# Editing a minibinder against phosphoglycolate phosphatase

The target is a phosphoglycolate phosphatase from Prolixibacteraceae, possibly a single domain of the protein. The site is a surface of helices and loops rich in charged side chains.

Target sequence: MTNFSHLIFDLDGTLINSKPGLVKSLNHMLRQMGIDLDGELIIDQLIGPPIQDGLKKVLGFNNKQVELGIRLFREYYSQQGLYEGELYAGVLELLEELQQQGKQLFVATSKKDQFMITVLRHFELDRYLIDAQGAGDGGRHTKAGLITELMNRNQVIPSEKVVMIGDTKYDIIGGQANEISTIAVGYGFGNSAELQELEPDYFVDEVEELFELLV

Starting binder, 91 residues: MPSLDELLERVKIDMEEIAAKFLEKIEDNPEDKERILEALEKAMEQLEELRKEVEESGDGEGNRWDYLEKFFKLRDDLEDELEEILEEYDQ

Co-folded model of the target and the binder:
């Protein structure tokens, strides 16, 4: 029913259910740091923002603890965790149909750019995408900044025909900051009440609803 | 998607910024600073070798994800090496 020409997707919680690998990576970190906490209880608060910010906010880490925590998290994540997930049912069909309609598809994610590439290729999403933007290793990238860089690099001008699609408040804030349309998905990791308070242009609860909206 | 030259320039800048960050953390120790600079030079040489491989394979039009992955890996390998140097320095 919509007629978007450029669609920018978040990755974790939007295209890929990556929670299993993220929880295992977090639990590896917590165990190695002697923290008696089940990562499952806090993982949803850590997905979306840069991991540095999440560790500080949720666990109260100082800078040294953040540095150590990220290294430990990545020990498991880089070797195993990044492969431990699956596409949400219906995502491949959605991307195939949008591509057949001549839509331009992109990814913008707070995931480190190297891990983003590995994940995109593992799940064979790369063949549907014009371009993708992840976080630089030293960057303080907001989702808004990542979207801006991706759009500029691809000469995409803000309009109502460009849409950011994501499952966390950072996706909605990022899309609104770039003056493009926004779709919040309720099936991912974000909080639905927070998403709706941001007044996205559309809100859907399932991949099937996203398909009906876009196709 | 950016051109090969634009991607290479981005990765070179990233590598230089990474090395500069680690140099700031090393107090007056010429040996460890030289190790950091040598690692950067080696990484830049590897990046240039990879660029030549992409050019020989026909410009990278259909395989931009392949060479982007390899460029990012070289950058990240550099950072890993510098982290090891810093850990030894802090010992």
């Amino acid at each position: 029913m919509t007629n978007f020409s450029h669609l920018i997707f978040d990755l974790d919680g939007t295209l890929i259910n990556s929670k299993p690998g993220l929880v295992k990576s977090l639990n590896h970190m917590l165990r190695q740091m002697g923290i008696d906490l089940d990562g499952e209880l806090i993982i949803d608060q850590l997905i979306g923002p840069p991991i540095q910010d999440g560790l500080k906010k949720v666990l109260g880490f100082n800078n040294k603890q953040v540095e150590l925590g990220i290294r430990l998290f990545r020990e498991y994540y880089s070797q195993q965790g990044l492969y431990e997930g699956e596409l949400y049912a219906g995502v491949l069909e959605l991307l195939e149909e949008l591509q057949q309609q001549g839509k331009q598809l992109f990814v913008a994610t707070s995931k480190k750019d190297q891990f983003m590439i590995t994940v995109l290729r593992h799940f064979e999403l790369d063949r549907y995408l014009i371009d993708a933007q992840g976080a630089g290793d030293g960057g303080r990238h907001t989702k808004a900044g990542l979207i801006t860089e991706l759009m500029n690099r691809n000469q995409v001008i803000p309009s109502e025909k460009v849409v950011m699609i994501g499952d966390t408040k950072y996706d909605i804030i990022g899309g609104q900051a770039n003056e493009i349309s926004t779709i919040a998905v309720g099936y991912g990791f974000g909080n639905s009440a927070e998403l709706q308070e941001l007044e996205p242009d559309y809100f859907v609860d399932e991949v099937e609803e996203l398909f009906e909206l876009l196709v | 998607m950016p051109s090969l030259d634009e991607l290479l320039e981005r990765v070179k800048i990233d590598m230089e910024e990474i090395a500069a960050k680690f140099l700031e953390k090393i107090e007056d120790n010429p040996e460890d600073k030289e190790r950091i600079l040598e690692a950067l030079e080696k990484a830049m040489e590897q990046l240039e070798e990879l660029r030549k491989e992409v050019e020989e394979s026909g410009d990278g039009e259909g395989n931009r994800w392949d060479y982007l992955e390899k460029f990012f890996k070289l950058r990240d390998d550099l950072e890993d090496e510098l982290e090891e140097i810093l850990e030894e320095y802090d010992q």

The binder's third helix lies across target D113, Q114 and I117, flanked by target K112 and R121, while its first helix approaches target R153. All structures and changes in binding described here are computed predictions, unconfirmed by measurement.

Each variant is made from, and compared with, the working design, meaning the best so far. Edited residues always belong to the binder, and the partners they touch belong to the target.

## M1S + F72Y + E87I

Q: M1 touches target D131 and has a backbone hydrogen bond with N154. F72 rests against D113, Q114 and I117, and E87 grazes R71. How do these edits alter the predicted interaction?

A: They leave it essentially unaltered and are not kept. S1 only brushes the target and I87 has no steady partner, while Y72 retains phenylalanine's contacts. The shared aromatic ring probably does the same job in both.

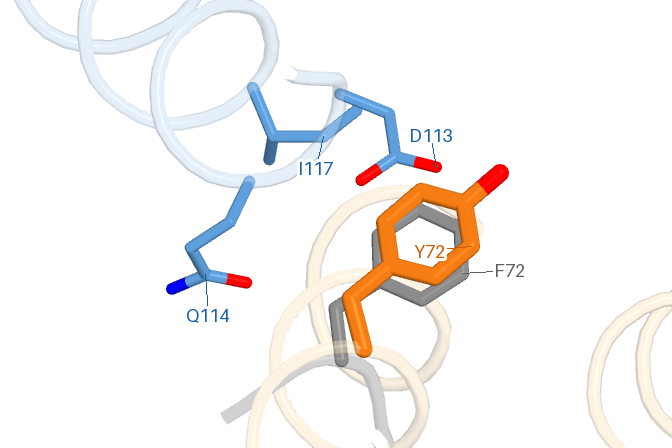
F72Y beside target D113, Q114 and I117, with the old side chain gray, the new one orange and target residues blue. Throughout, dashed lines are the polar contacts of just the one model drawn; the text follows the consensus of the predictions, so the two can differ.

## D66K + E69W + R75T

Q: D66 and E69 both form salt bridges with target R121, and E69 also touches I117. R75 pairs with D113, close to the positive K112. Can these edits be regarded as beneficial for engaging the target?

A: No, they are predicted to be highly detrimental and are dropped. The binder can no longer be placed reliably. Removing both acids from R121 and putting a lysine nearby plausibly turns attraction into repulsion, though the lost D113 pairing may also matter.

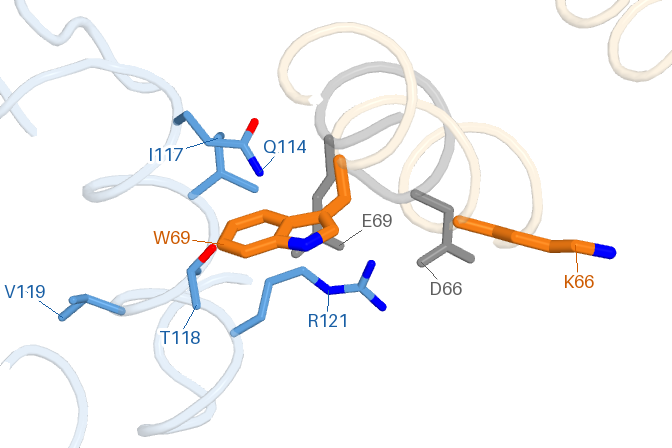
E69W and D66K laid onto the earlier design's pose, near target I117 and R121.

## E69D + R75K + E79I

Q: E69 contacts target I117 and R121, R75 pairs with D113, and E79 sits near the similarly negative D137. Does this variant represent an improvement in binding?

A: No; predicted binding is about the same, and the working design stays. The shorter D69 gives up R121 but still touches I117 and hydrogen-bonds to Q114. K75 preserves the D113 salt bridge, and I79 makes no lasting contact. Conserving the charges at 69 and 75 may be what makes this tolerable.

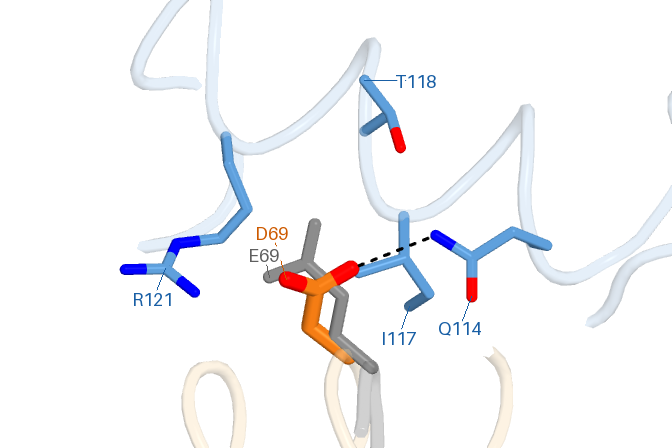
E69D with target Q114, I117, T118 and R121.

## D76Y

Q: D76 forms a salt bridge with target K112. Is binding with tyrosine here increased, decreased or unchanged?

A: Roughly unchanged in the prediction, so D76 stays. Y76 lies against target Q114 and F115, and binder W65 gains contact with R121. The new packing may offset the lost salt bridge, which appears replaceable.

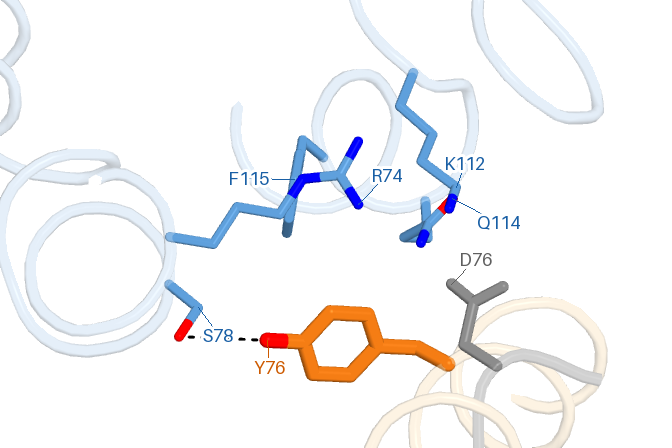
D76Y with target K112, Q114 and F115.

## E69D + F72R + R75V

Q: E69 pairs with target R121 and touches I117, F72 covers D113, Q114 and I117, and R75 pairs with D113. How is the thermodynamic favourability of binding affected?

A: It is predicted to fall sharply, and the variant is discarded. No dependable binding arrangement emerges. Since E69D is tolerated in an earlier combination, suspicion falls on putting a charge against the nonpolar I117 and removing the partner of D113.

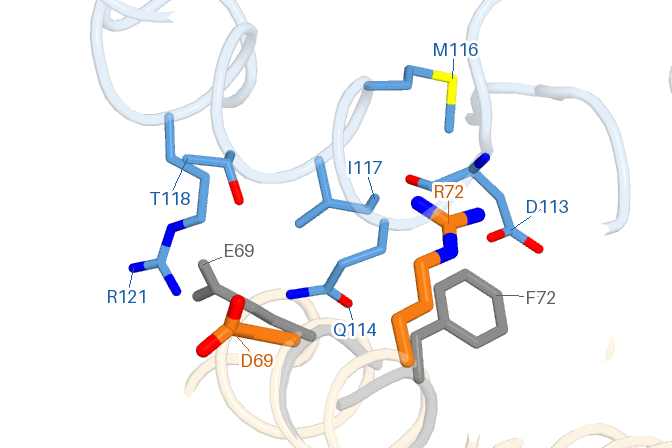
F72R and E69D superimposed on the earlier design's pose, near target D113, Q114, I117 and R121.

## P2H + K25R + E69M + R75N

Q: P2 touches target R153, and K25 has no steady partner. E69 and R75 form salt bridges with R121 and D113, respectively. How do these edits alter the interaction?

A: The modelled interaction is diminished, and the edits are not kept. H2 hydrogen-bonds to N154 and the R153 backbone, R25 pairs with E67, and binder R10 picks up D113. However, M69 lies against I117 and R121 without a complementary charge, and N75 loses contact. The gains around the edges apparently fail to repay these central losses.

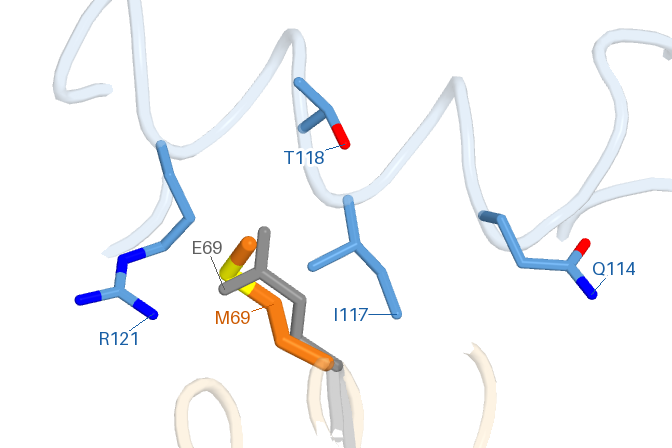
E69M with target Q114, I117, T118 and R121.

## K25Y

Q: K25, on the first helix, makes no sustained contact with the target. Can tyrosine here be regarded as beneficial?

A: No, it is predicted to be inconsequential, and K25 stays. Y25 finds no partner either, so its ring presumably has no target surface to cover.

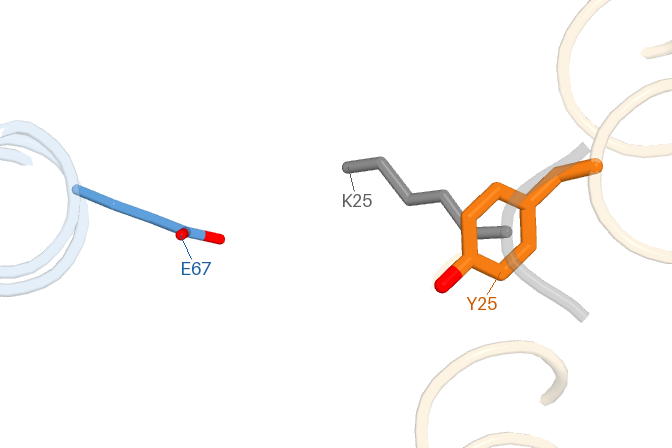
K25Y with target E67.

## R10W + W65Y + D66K + F72S

Q: R10 sits near the similarly positive target R153. W65 nestles among I117, D126, D131 and A132, D66 pairs with R121, and F72 covers D113, Q114 and I117. Does this variant represent an improvement?

A: No, it is a large predicted regression and is dropped. Its position on the target becomes uncertain. Shrinking both aromatic residues around I117 probably weakens the packing, while K66 would face a like charge in R121. No single edit can be assigned the loss.

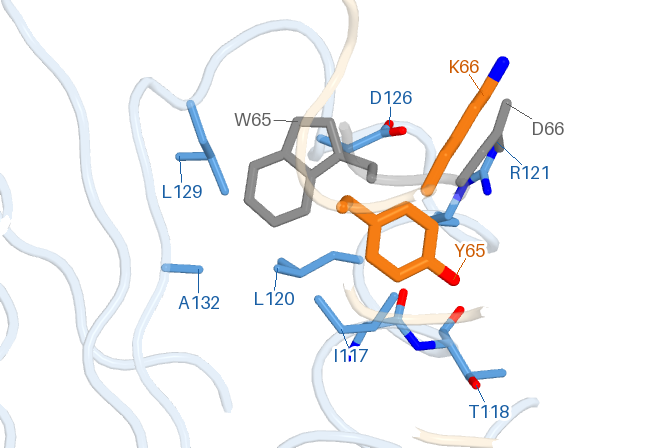
W65Y and D66K laid onto the earlier design's pose, near target I117, R121, D126 and A132.

## K73Y + R75W + E79N

Q: K73 grazes target Q114, R75 pairs with D113, and E79 lies near D137. Is binding increased, decreased or unchanged by these edits?

A: Decreased, according to the prediction, so the working design stands. Y73 and N79 have no steady partners, and W75 leans on K112, Q114 and D137. Binder R10 takes up D113, but binder W65 loses I117 and binder D76 loses K112. The bulky tryptophan may shift the helix from its seat.

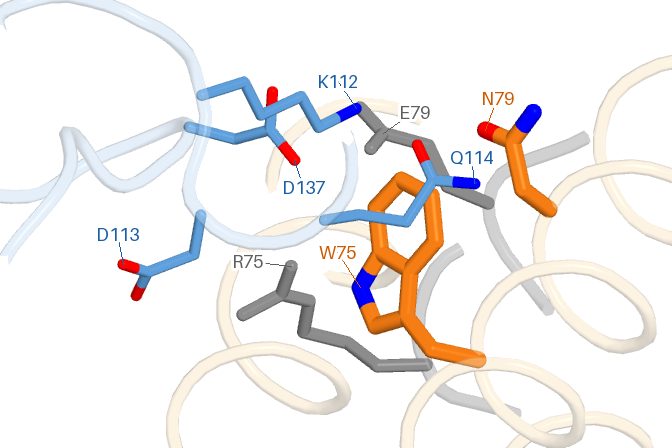
R75W and E79N with target K112, D113, Q114 and D137.

## F72Y + D76S + D80N

Q: F72 rests on target D113, Q114 and I117, D76 pairs with K112, and D80 has no regular contact. What happens to the favourability of binding?

A: It is predicted to be largely unaffected, and the edits are not kept. Y72 holds the same contacts, S76 hydrogen-bonds to Q114, and N80 stays uninvolved. Binder E79 takes over K112, which may compensate for the missing aspartate.

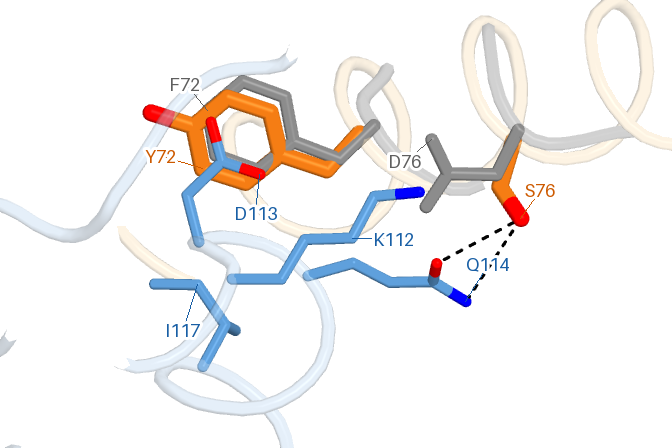
F72Y and D76S with target K112, D113, Q114 and I117.

## P2R

Q: P2, at the start of the first helix, lies against target R153. How does arginine here alter the interaction?

A: The predicted interaction is enhanced, and P2R enters the working design. R2 itself only skims Q155. Binder E6 and L7 now meet R153, binder R10 leaves that like charge and pairs with target E149, and binder R64 pairs with D131. The benefit seems indirect, perhaps through a resettling of the first helix.

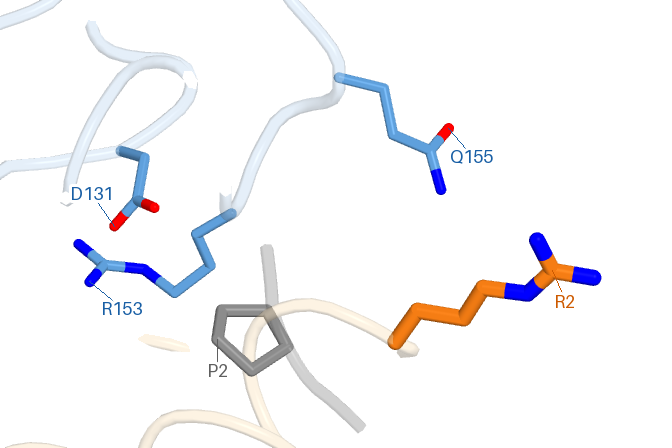
P2R with target D131, R153 and Q155.

## E17A

Q: E17, on the first helix, makes only glancing contact with target G138. Can alanine here be regarded as beneficial?

A: No, it is inconsequential in the model, and E17 stays. A17 has no steady contact, suggesting that the glutamate's light touch contributes little.

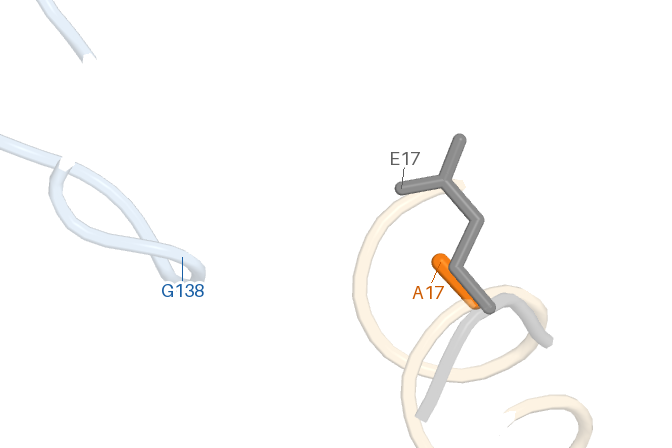
E17A with target G138.

## R10N + L68Y + F72R + D76H

Q: R10 pairs with target E149, L68 touches I117, and F72 covers D113, Q114 and I117. D76 pairs with K112, near the negative D137. Does this variant represent an improvement?

A: No, a severe regression is predicted, and the edits are dropped. The complex has no trustworthy arrangement. Two nonpolar partners of I117 change at once, one growing and one gaining a charge, while both salt-bridging residues are replaced. Disrupted packing is a plausible cause, but is not isolated.

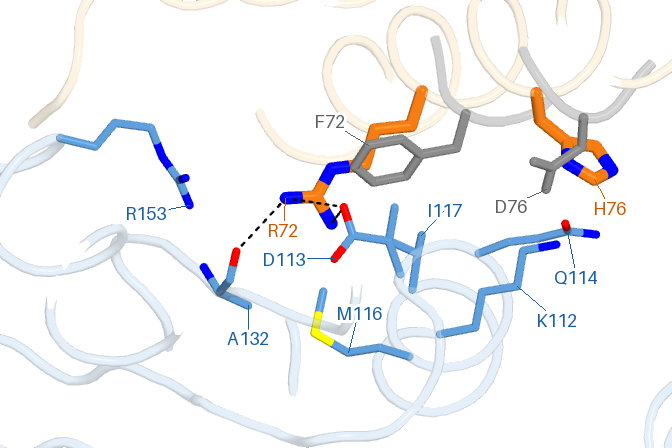
F72R and D76H superimposed on the earlier design's pose, near target K112, D113, Q114 and I117.

## E6I + E17A + F72Y + L82S

Q: E6 lies against target R153, E17 grazes G138, F72 covers D113, Q114 and I117, and L82 has no steady contact. Is binding increased, decreased or unchanged?

A: Increased, as modelled, and all four edits are carried forward. I6 and Y72 keep their predecessors' partners, while A17 and S82 make no lasting contact. Binder K25 gains a salt bridge with target E67, and binder D76 meets Q114 and no longer crowds D137. Isoleucine may suit the nonpolar stretch of R153's side chain, but the contacts do not single out a cause.

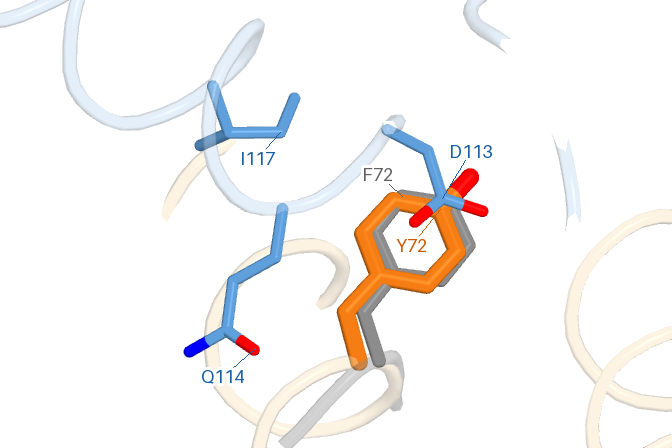
F72Y with target D113, Q114 and I117.

## K21R + M44L + G60P

Q: K21, M44 and G60 lie on the first, second and third helices, and none steadily touches the target. How do these edits affect the favourability of binding?

A: It is predicted to go up, and all three join the working design. R21 forms a salt bridge with target D137, perhaps helped by arginine's reach and broad charged tip. L44 and P60 remain out of contact but could influence the fold, so R21 cannot take sole credit.

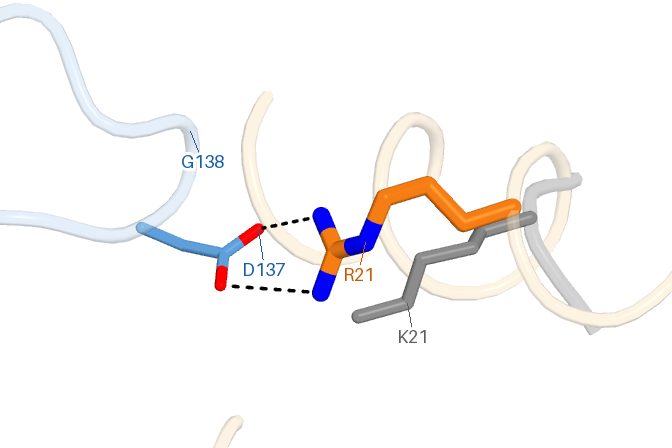
K21R with target D137 and G138.

## I6F + R10Q + E83R

Q: I6 touches target R153, R10 pairs with E149, and E83 pairs with R71. How do these edits alter the interaction?

A: They leave the predicted interaction about the same and are not kept. F6 still touches R153, while Q10 loses E149. R83 pairs with E67 but sits near the positive R71. With opposite charges side by side on the target, reversing the binder's charge may simply exchange partners.

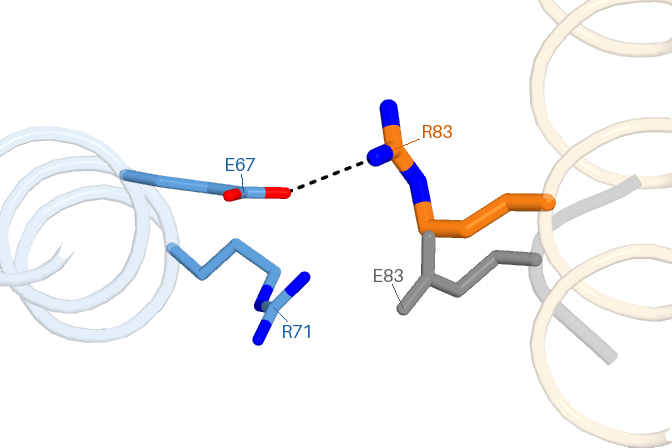
E83R with target E67 and R71.

## The final design and what the target favors

The best design overall carries P2R + E6I + E17A + K21R + M44L + G60P + F72Y + L82S. It is predicted to bind far better than the start, with a confidently modelled interface.

Final sequence: MRSLDILLERVKIDMEAIAARFLEKIEDNPEDKERILEALEKALEQLEELRKEVEESGDPEGNRWDYLEKFYKLRDDLEDESEEILEEYDQ

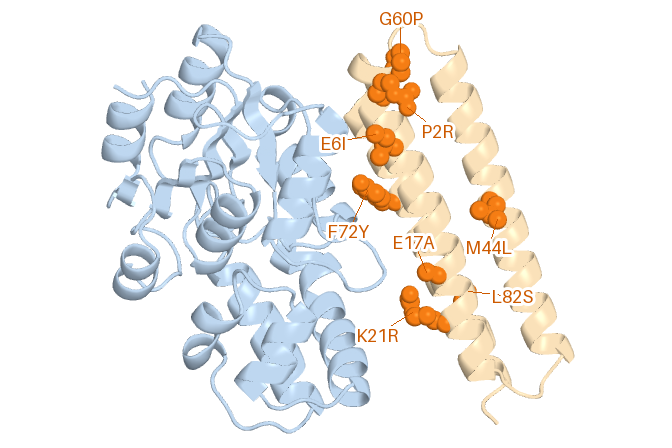
The whole final complex, with the target pale blue, the binder pale orange and side chains that differ from the start as orange spheres.

The predictions favor a third helix that surrounds target I117 with binder W65, L68 and an aromatic ring at 72, either phenylalanine or tyrosine. Around this core, they favor acids at binder 66 and 69 near target R121, and arginine or lysine at 75 for target D113. Position 76 is more permissive, accepting tyrosine or serine.

On the first helix, the best model sets I6 and L7 against target R153, with positive residues at 10, 21 and 25 facing target E149, D137 and E67. Arginine at binder position 2 appears to help indirectly.

The changes to avoid are arginine or serine at 72, lysine at 66, and loss of the positive charge at 75. Each appears only in variants predicted to bind worse, though always alongside other edits.